The target is a four-helix bundle copper-binding protein from Chitinophaga.

Target sequence: MYDKRGIQKCAEACLASSLECDYAIAAFLKSENADKLKDCIIHLLECAAIARATVAVMSIGGQFSEKQCRLCIDVCYSCAQVCEAHMQWAQANAGACADSCRRCAQICEDVISHMVTDN

Starting nanobody, numbered sequentially along the chain: EVQLVESGGGLVQPGGSLRLSCAASGRTSSIKVVGWFRQAPGKGRELVASIIVRSGITYYPDSVEGRFTISRDNAKRMVYLQMNSLRAEDTAVYYCAAIGRKNAPQGYAYWGQGTQVTVSS

This is the structural model for those sequences.
Amino acid sequence: MYDKRGIQKCAEACLASSLECDYAIAAFLKSENADKLKDCIIHLLECAAIARATVAVMSIGGQFSEKQCRLCIDVCYSCAQVCEAHMQWAQANAGACADSCRRCAQICEDVISHMVTDN
Amino acid sequence: EVQLVESGGGLVQPGGSLRLSCAASGRTSSIKVVGWFRQAPGKGRELVASIIVRSGITYYPDSVEGRFTISRDNAKRMVYLQMNSLRAEDTAVYYCAAIGRKNAPQGYAYWGQGTQVTVSS
Repeated sequence: MYDKRGIQKCAEACLASSLECDYAIAAFLKSENADKLKDCIIHLLECAAIARATVAVMSIGGQFSEKQCRLCIDVCYSCAQVCEAHMQWAQANAGACADSCRRCAQICEDVISHMVTDN
Repeated sequence: EVQLVESGGGLVQPGGSLRLSCAASGRTSSIKVVGWFRQAPGKGRELVASIIVRSGITYYPDSVEGRFTISRDNAKRMVYLQMNSLRAEDTAVYYCAAIGRKNAPQGYAYWGQGTQVTVSS
């Protein structure tokens, strides 16, 4: 059972994160350093997909919401670290994406930590 | 309020190994991510390993993949960097850094003072 405001904060953060991932992917594919950014692009694609799925799953509020949110946390932290490791080739978009993904992970952690264990 | 202290640096021959330690003290339960960075003379800091505390998921850039391993001992509040097959280009000051609960989205806010690793014949 989740607080509606917490779910909304989590969903908004996940949407922002997926948007920044998409911006970064597009910028990296256009970069002259695209061949050095392939690993980063793969992580960004995965992160964007999981973040979008998390919005839907958390909004529905079914039995998989906590598990999906925990996966999203892990993927967002991983994505942020990968972006930071590629900053020398990745321009400003990697920084913005890393910041957004870390914020998303922290918000989702806060939402999970306030979940009521009820049975 | 987190303090980080690195140790284990030193001089090693090419092909050798070293294990760095990062001792964490203070409000260590707030740590979310621990990373190892290095800075060679005249270069910026470079992430070489990280671990997400909650999940244990690790990341390594290509330059150290397969040679470096980050690990964590929760009971001792220690994080380690095992460095194998060391090369001259691995020569740098190595820093332990952490992201705490209040640092998102601001990145790594806690840093150790660094430990020197020199790979030389």

All structures and binding effects described here come from computation, not measurement.

Trial 1 applies K32D, A104S and P105E to the starting design, the initial baseline. This variant is predicted to bind less strongly. In the baseline, K32 of CDR1 lies against target Y77 and forms a salt bridge with target E109, while A104 and P105 of CDR3 rest on target R102, R103 and Q106. Aspartate could turn the salt bridge into repulsion, but the variant cannot be placed reliably, and no edit is isolated.

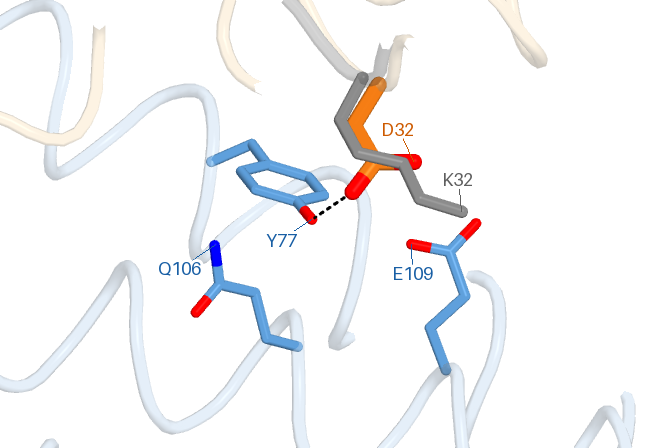
K32D near target Y77, Q106 and E109, with the old side chain gray, the new one orange and target residues blue. Here and below, any dashes link polar atoms that lie close in one sampled model; the text counts only contacts that most of the models share.

Trial 2 combines V33L, R101Y and A104G. Under these edits, predicted affinity moves downward. V33 of CDR1 sits against target Y77, and R101 of CDR3 only grazes target Q106 and D110. Leucine may crowd the first site, and glycine removes the methyl group at 104, though the new contacts are uncertain.

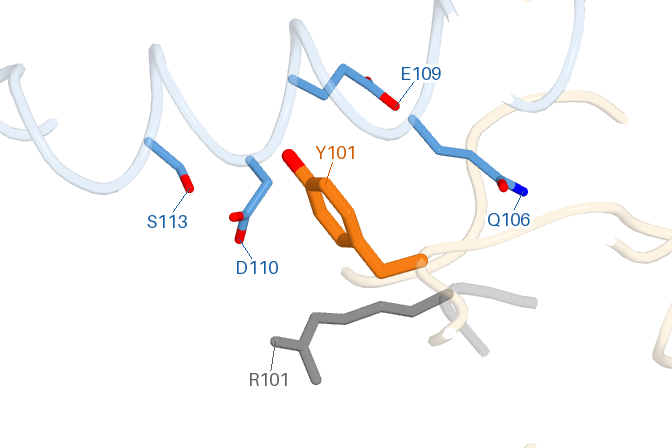
R101Y with target Q106, E109, D110 and S113.

Trial 3 makes V33A, R54S and Y59R. What they produce in the model is much weaker binding. In CDR2, R54 forms a salt bridge with target D74 and a hydrogen bond to the backbone of target R70, while Y59 covers target V82 and A85. Serine is too short and uncharged to replace R54, and arginine may suit the nonpolar patch poorly. No dependable pose emerges to test either idea.

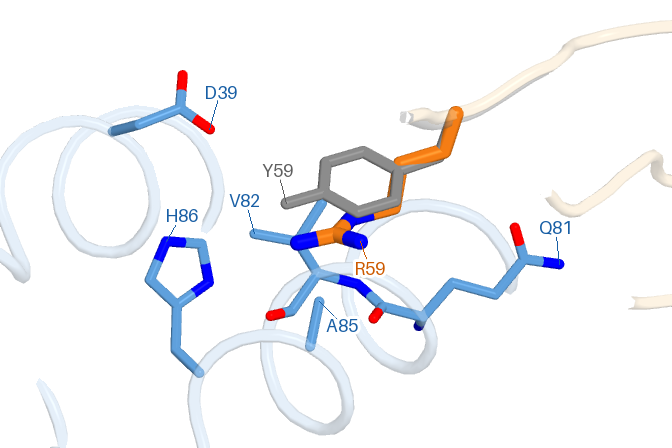
Y59R, overlaid on the baseline pose, near target D39, V82 and A85.

Trial 4 brings R54N, S55M and P105Y. There is reason to expect that they make binding much weaker. Asparagine gives up the charge that pairs with target D74, and bulkier residues replace S55, beside that same aspartate, and P105, beside target R103. The binder's position becomes unclear, leaving lost charge and crowding both plausible.

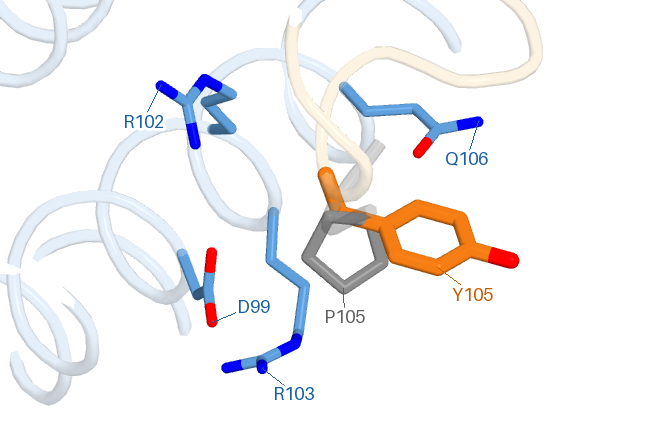
P105Y among target D99, R102, R103 and Q106.

Trial 5 tests P105G alone. The variant is expected to bind about as strongly as the baseline. Proline leans on target R103, whereas glycine merely brushes D99, R102 and R103 of the target, and the binder's framework L47 gains contact with target E84. The proline ring seems dispensable, but the baseline stays unchanged.

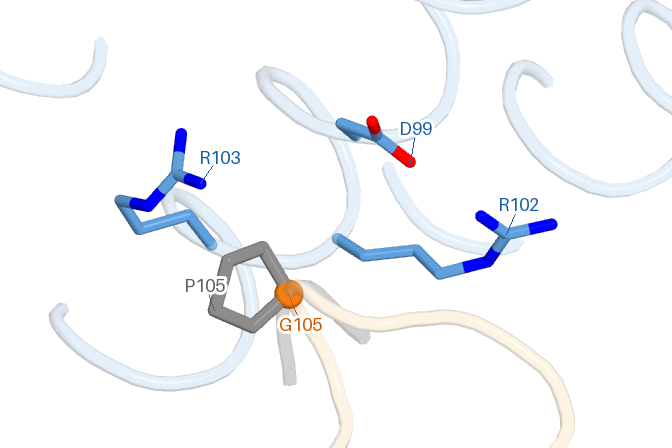
P105G beside target D99, R102 and R103.

Trial 6 introduces A109D in CDR3. Under this edit, computed affinity hardly moves. Neither alanine nor aspartate keeps in contact with the target. Elsewhere, binder L47 meets target Q81, while binder S55 and A104 slip from target D74 and Q106, respectively. These shifts may cancel, and the edit is not kept.

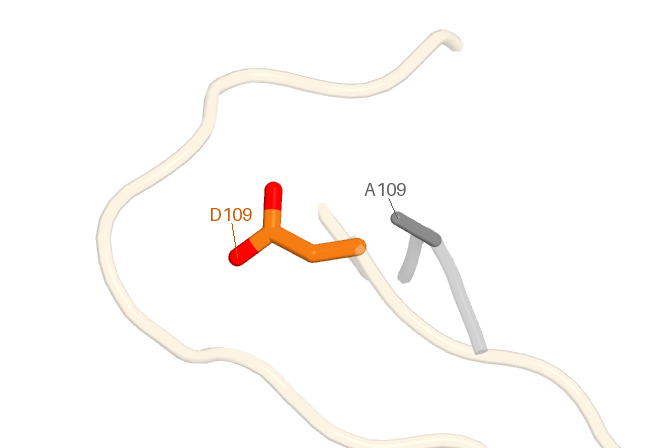
A109D, with no target residue close enough to draw.

Trial 7 joins I99E, R101Y and P105G, all in CDR3. What they produce is much tighter predicted binding. I99 only skims target R102, but E99 packs against it, forms a salt bridge with it and hydrogen-bonds to target Q81. Y101 has just a faint contact with target D110, and G105 has no lasting one. Binder Y108 gains a hydrogen bond to Q81 as binder S50 loses its own, and binder L47 reaches target E84.

A carboxylate facing an arginine is an attractive explanation, especially as P105G alone changes little. Still, neither I99E nor R101Y is tested alone, so the credit belongs to the combination. All three edits enter the new baseline.

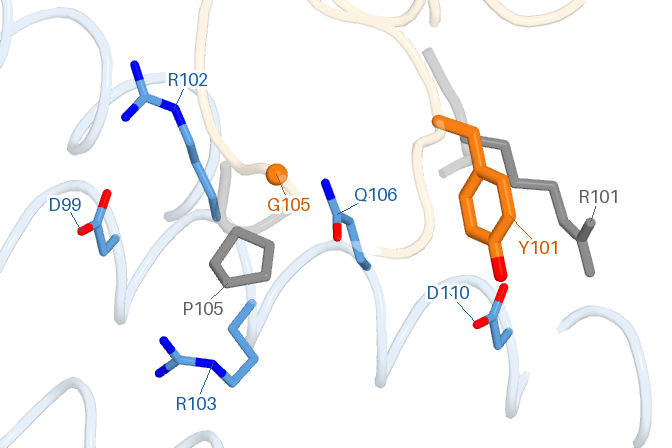
R101Y and P105G with target D99, R102, R103, Q106 and D110.

Trial 8 tries I52R, Y59E and Y101H. They are expected to make binding much weaker. I52 of CDR2 nestles against target Y77 and S78, and Y59 now hydrogen-bonds to target D39 besides covering Q81, V82 and A85. Charges may be unwelcome at these packed positions, particularly glutamate near D39, but the model settles on no clear arrangement.

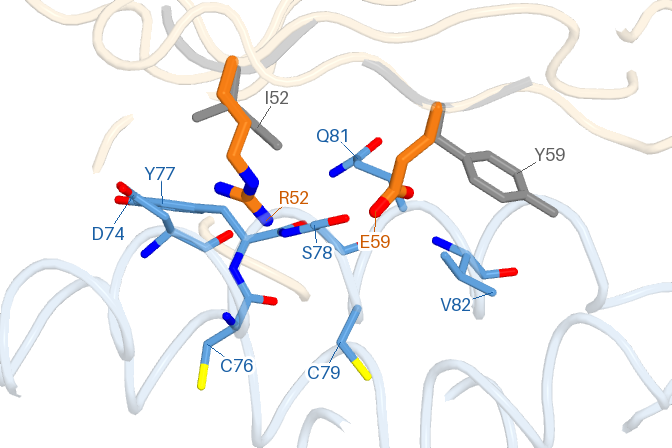
Y59E and I52R, superposed on the baseline pose, near target Y77, S78, Q81 and V82.

Trial 9 makes S55N, Y59R and G107D. The variant is predicted to bind far less strongly. In the baseline, S55 touches target D74 and G107 of CDR3 lies at the edge of target R102. Arginine at 59 could in principle pair with target D39, yet it sacrifices the aromatic ring. With no trustworthy pose, the loss cannot be assigned to one edit.

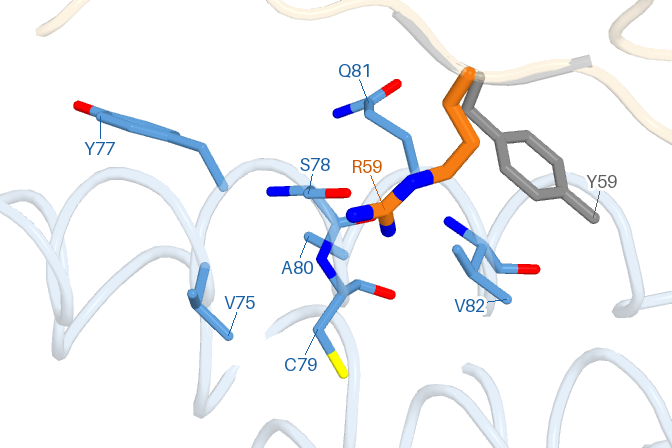
Y59R, laid onto the baseline pose, near target S78, Q81 and V82.

Trial 10 tests G107E alone. Under this edit, modelled affinity falls sharply. Glycine scarcely contacts target R102, and glutamate might seem a natural partner for that arginine, but the complex is no longer well defined. The loop may need glycine's small size or backbone freedom, or the acid may be repelled by nearby target E84 and D99.

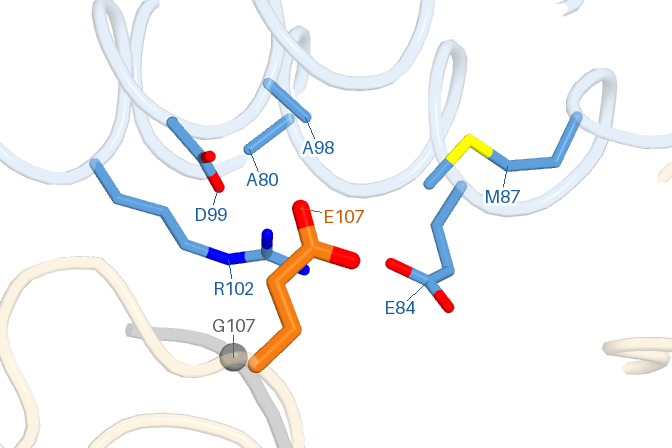
G107E, overlaid on the baseline pose, near target E84, D99 and R102.

Trial 11 makes I52W. What it produces, by prediction, is much weaker binding. Isoleucine fits against target Y77 and S78, whereas no convincing placement is found with tryptophan. The large, rigid ring probably needs more room than this helix surface allows.

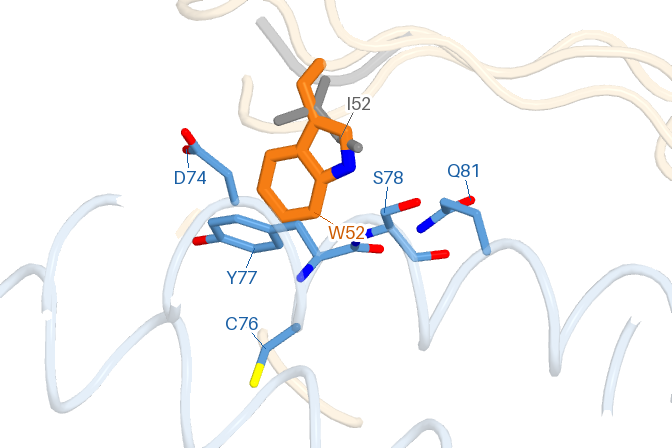
I52W, superposed on the baseline pose, near target Y77, S78 and Q81.

Trial 12 introduces K32H. There is reason to expect that it weakens binding greatly. Lysine lies along target Y77 and ends in a positive charge at target E109. Histidine is shorter and mostly neutral, so it probably cannot do both jobs, although its own contacts remain unresolved. The same reasoning fits K32D in trial 1.

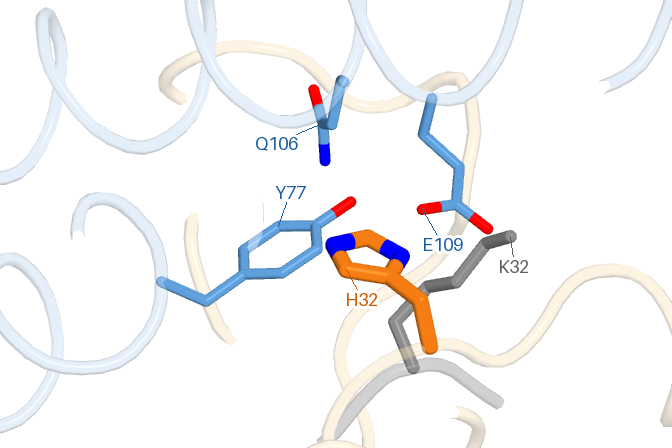
K32H beside target Y77, Q106 and E109.

Trial 13 revisits A109D, now alongside the edits from trial 7. The variant is predicted to bind more strongly. Position 109 still makes no sustained target contact, but binder Y101 now settles against target Y77 and R102, and binder R54 against target I73, while binder Y59 loses touch with target Q81. The effect appears indirect, perhaps through the shape of CDR3. An edit that does little in one background can thus help in another, and A109D joins the baseline.

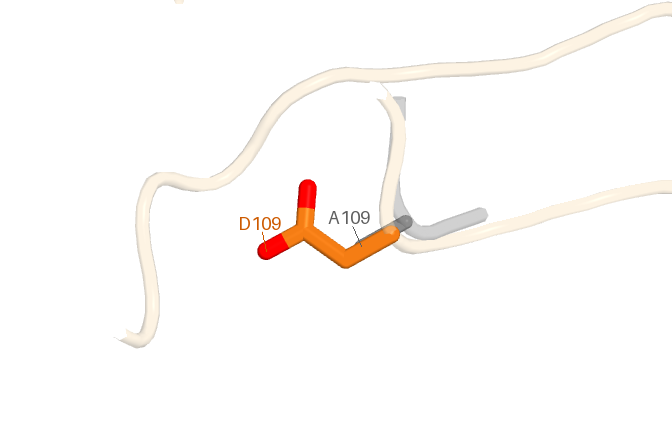
A109D, with no target residue near enough to be shown.

Trial 14 combines R54Y, E99T and Y101E. Under these edits, predicted affinity drops steeply. They remove the charges that pair R54 with target D74 and E99 with target R102, along with the ring lying against target Y77, R102 and Q106. Any of these losses could matter, and the variant's binding mode is uncertain.

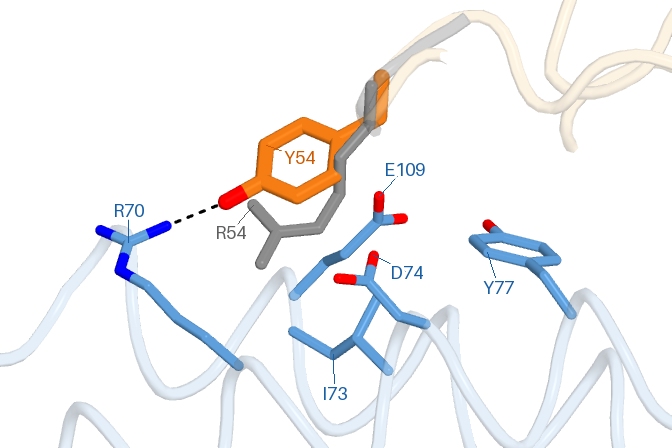
R54Y among target R70, I73, D74 and Y77.

Trial 15 applies V33Y, Y59K and G105Y. What they produce in the calculation is far weaker binding. V33 now rests on target Q81, and the backbone of G105 hydrogen-bonds to target Q106. Tyrosines could crowd both sites, while lysine lacks the flat ring that covers target V82 and A85. No reliable structure is available to distinguish these effects.

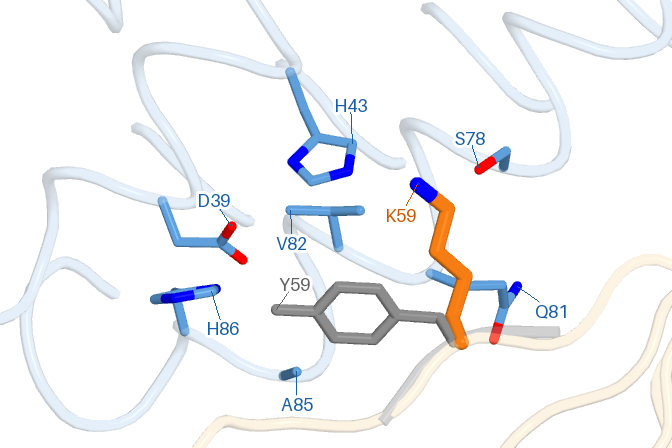
Y59K, laid onto the baseline pose, near target D39, V82 and A85.

Trial 16 brings R54Y, S55P and A104V. They are expected to make binding much weaker. S55 and A104 now have only marginal target contacts, but replacing R54 again forfeits the salt bridge to target D74, and proline may distort CDR2. The pose is doubtful, so both explanations remain inferences.

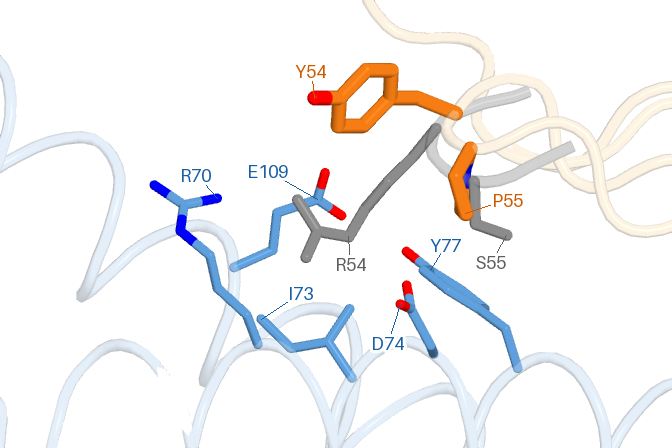
R54Y and S55P near target R70, I73 and D74.

Trial 17 tests V33Y alone. The variant is predicted to bind far less strongly. Valine touches target Q81, while tyrosine contacts Y77, Q81 and R102 and hydrogen-bonds to E84 and R102 of the target. Binder S50 also regains its hydrogen bond to Q81. However, framework F37 and L47 lose target E84, and binder R54 loses target I73. The larger ring may prop the surfaces apart, a reminder that richer contacts at one residue need not improve the whole interface.

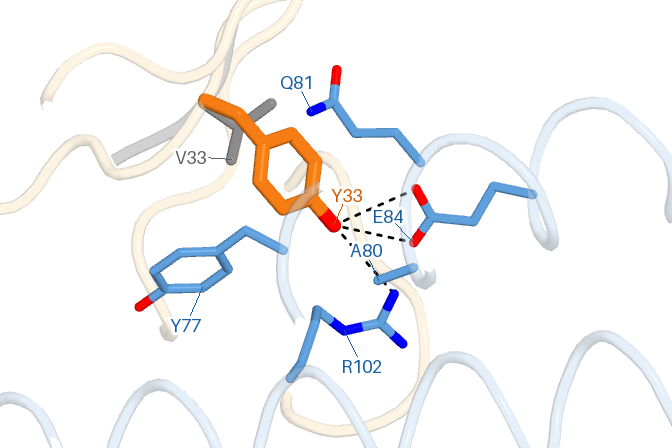
V33Y among target Y77, Q81, E84 and R102.

The best design overall is the trial 13 baseline, carrying I99E, R101Y, P105G and A109D. It is predicted to bind much more strongly than the start, with moderate confidence in the modelled interface.

Final sequence: EVQLVESGGGLVQPGGSLRLSCAASGRTSSIKVVGWFRQAPGKGRELVASIIVRSGITYYPDSVEGRFTISRDNAKRMVYLQMNSLRAEDTAVYYCAAEGYKNAGQGYDYWGQGTQVTVSS

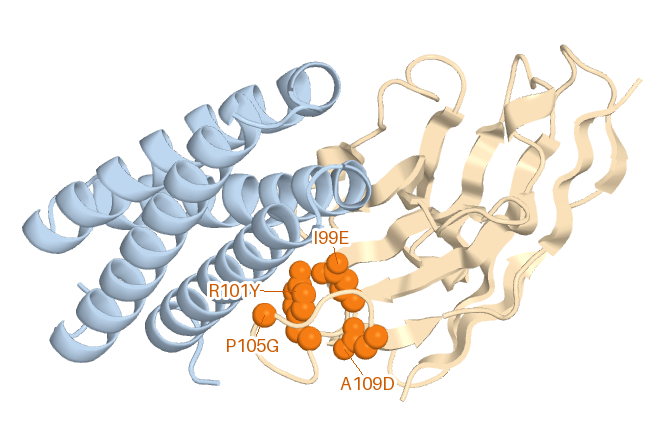
The whole final complex, with the target pale blue, the binder pale orange and side chains that differ from the start as orange spheres.

The predictions favor a binder that meets this target's helices with complementary charges: K32 for target E109, R54 for target D74 and E99 for target R102. The evidence is most direct for K32, since the other two change only in combinations.

Around target Y77, S78 and Q81, they favor compact hydrophobic side chains, V33 and I52. Tyrosines suit the surrounding positions, with binder Y59 on target D39, V82 and A85, binder Y101 on target Y77, R102 and Q106, and binder Y108 on target Q81 and E84. Framework F37 and L47 add packing at target E84. Within CDR3, G107 is best retained, glycine is tolerated at 105, and D109 appears to help indirectly once the other loop edits are present.

The predictions argue against large aromatics at binder positions 33 and 52, an acid at 107 and loss of the positive charge at 32. More tentatively, they discourage replacing R54 or putting a charged residue in place of Y59.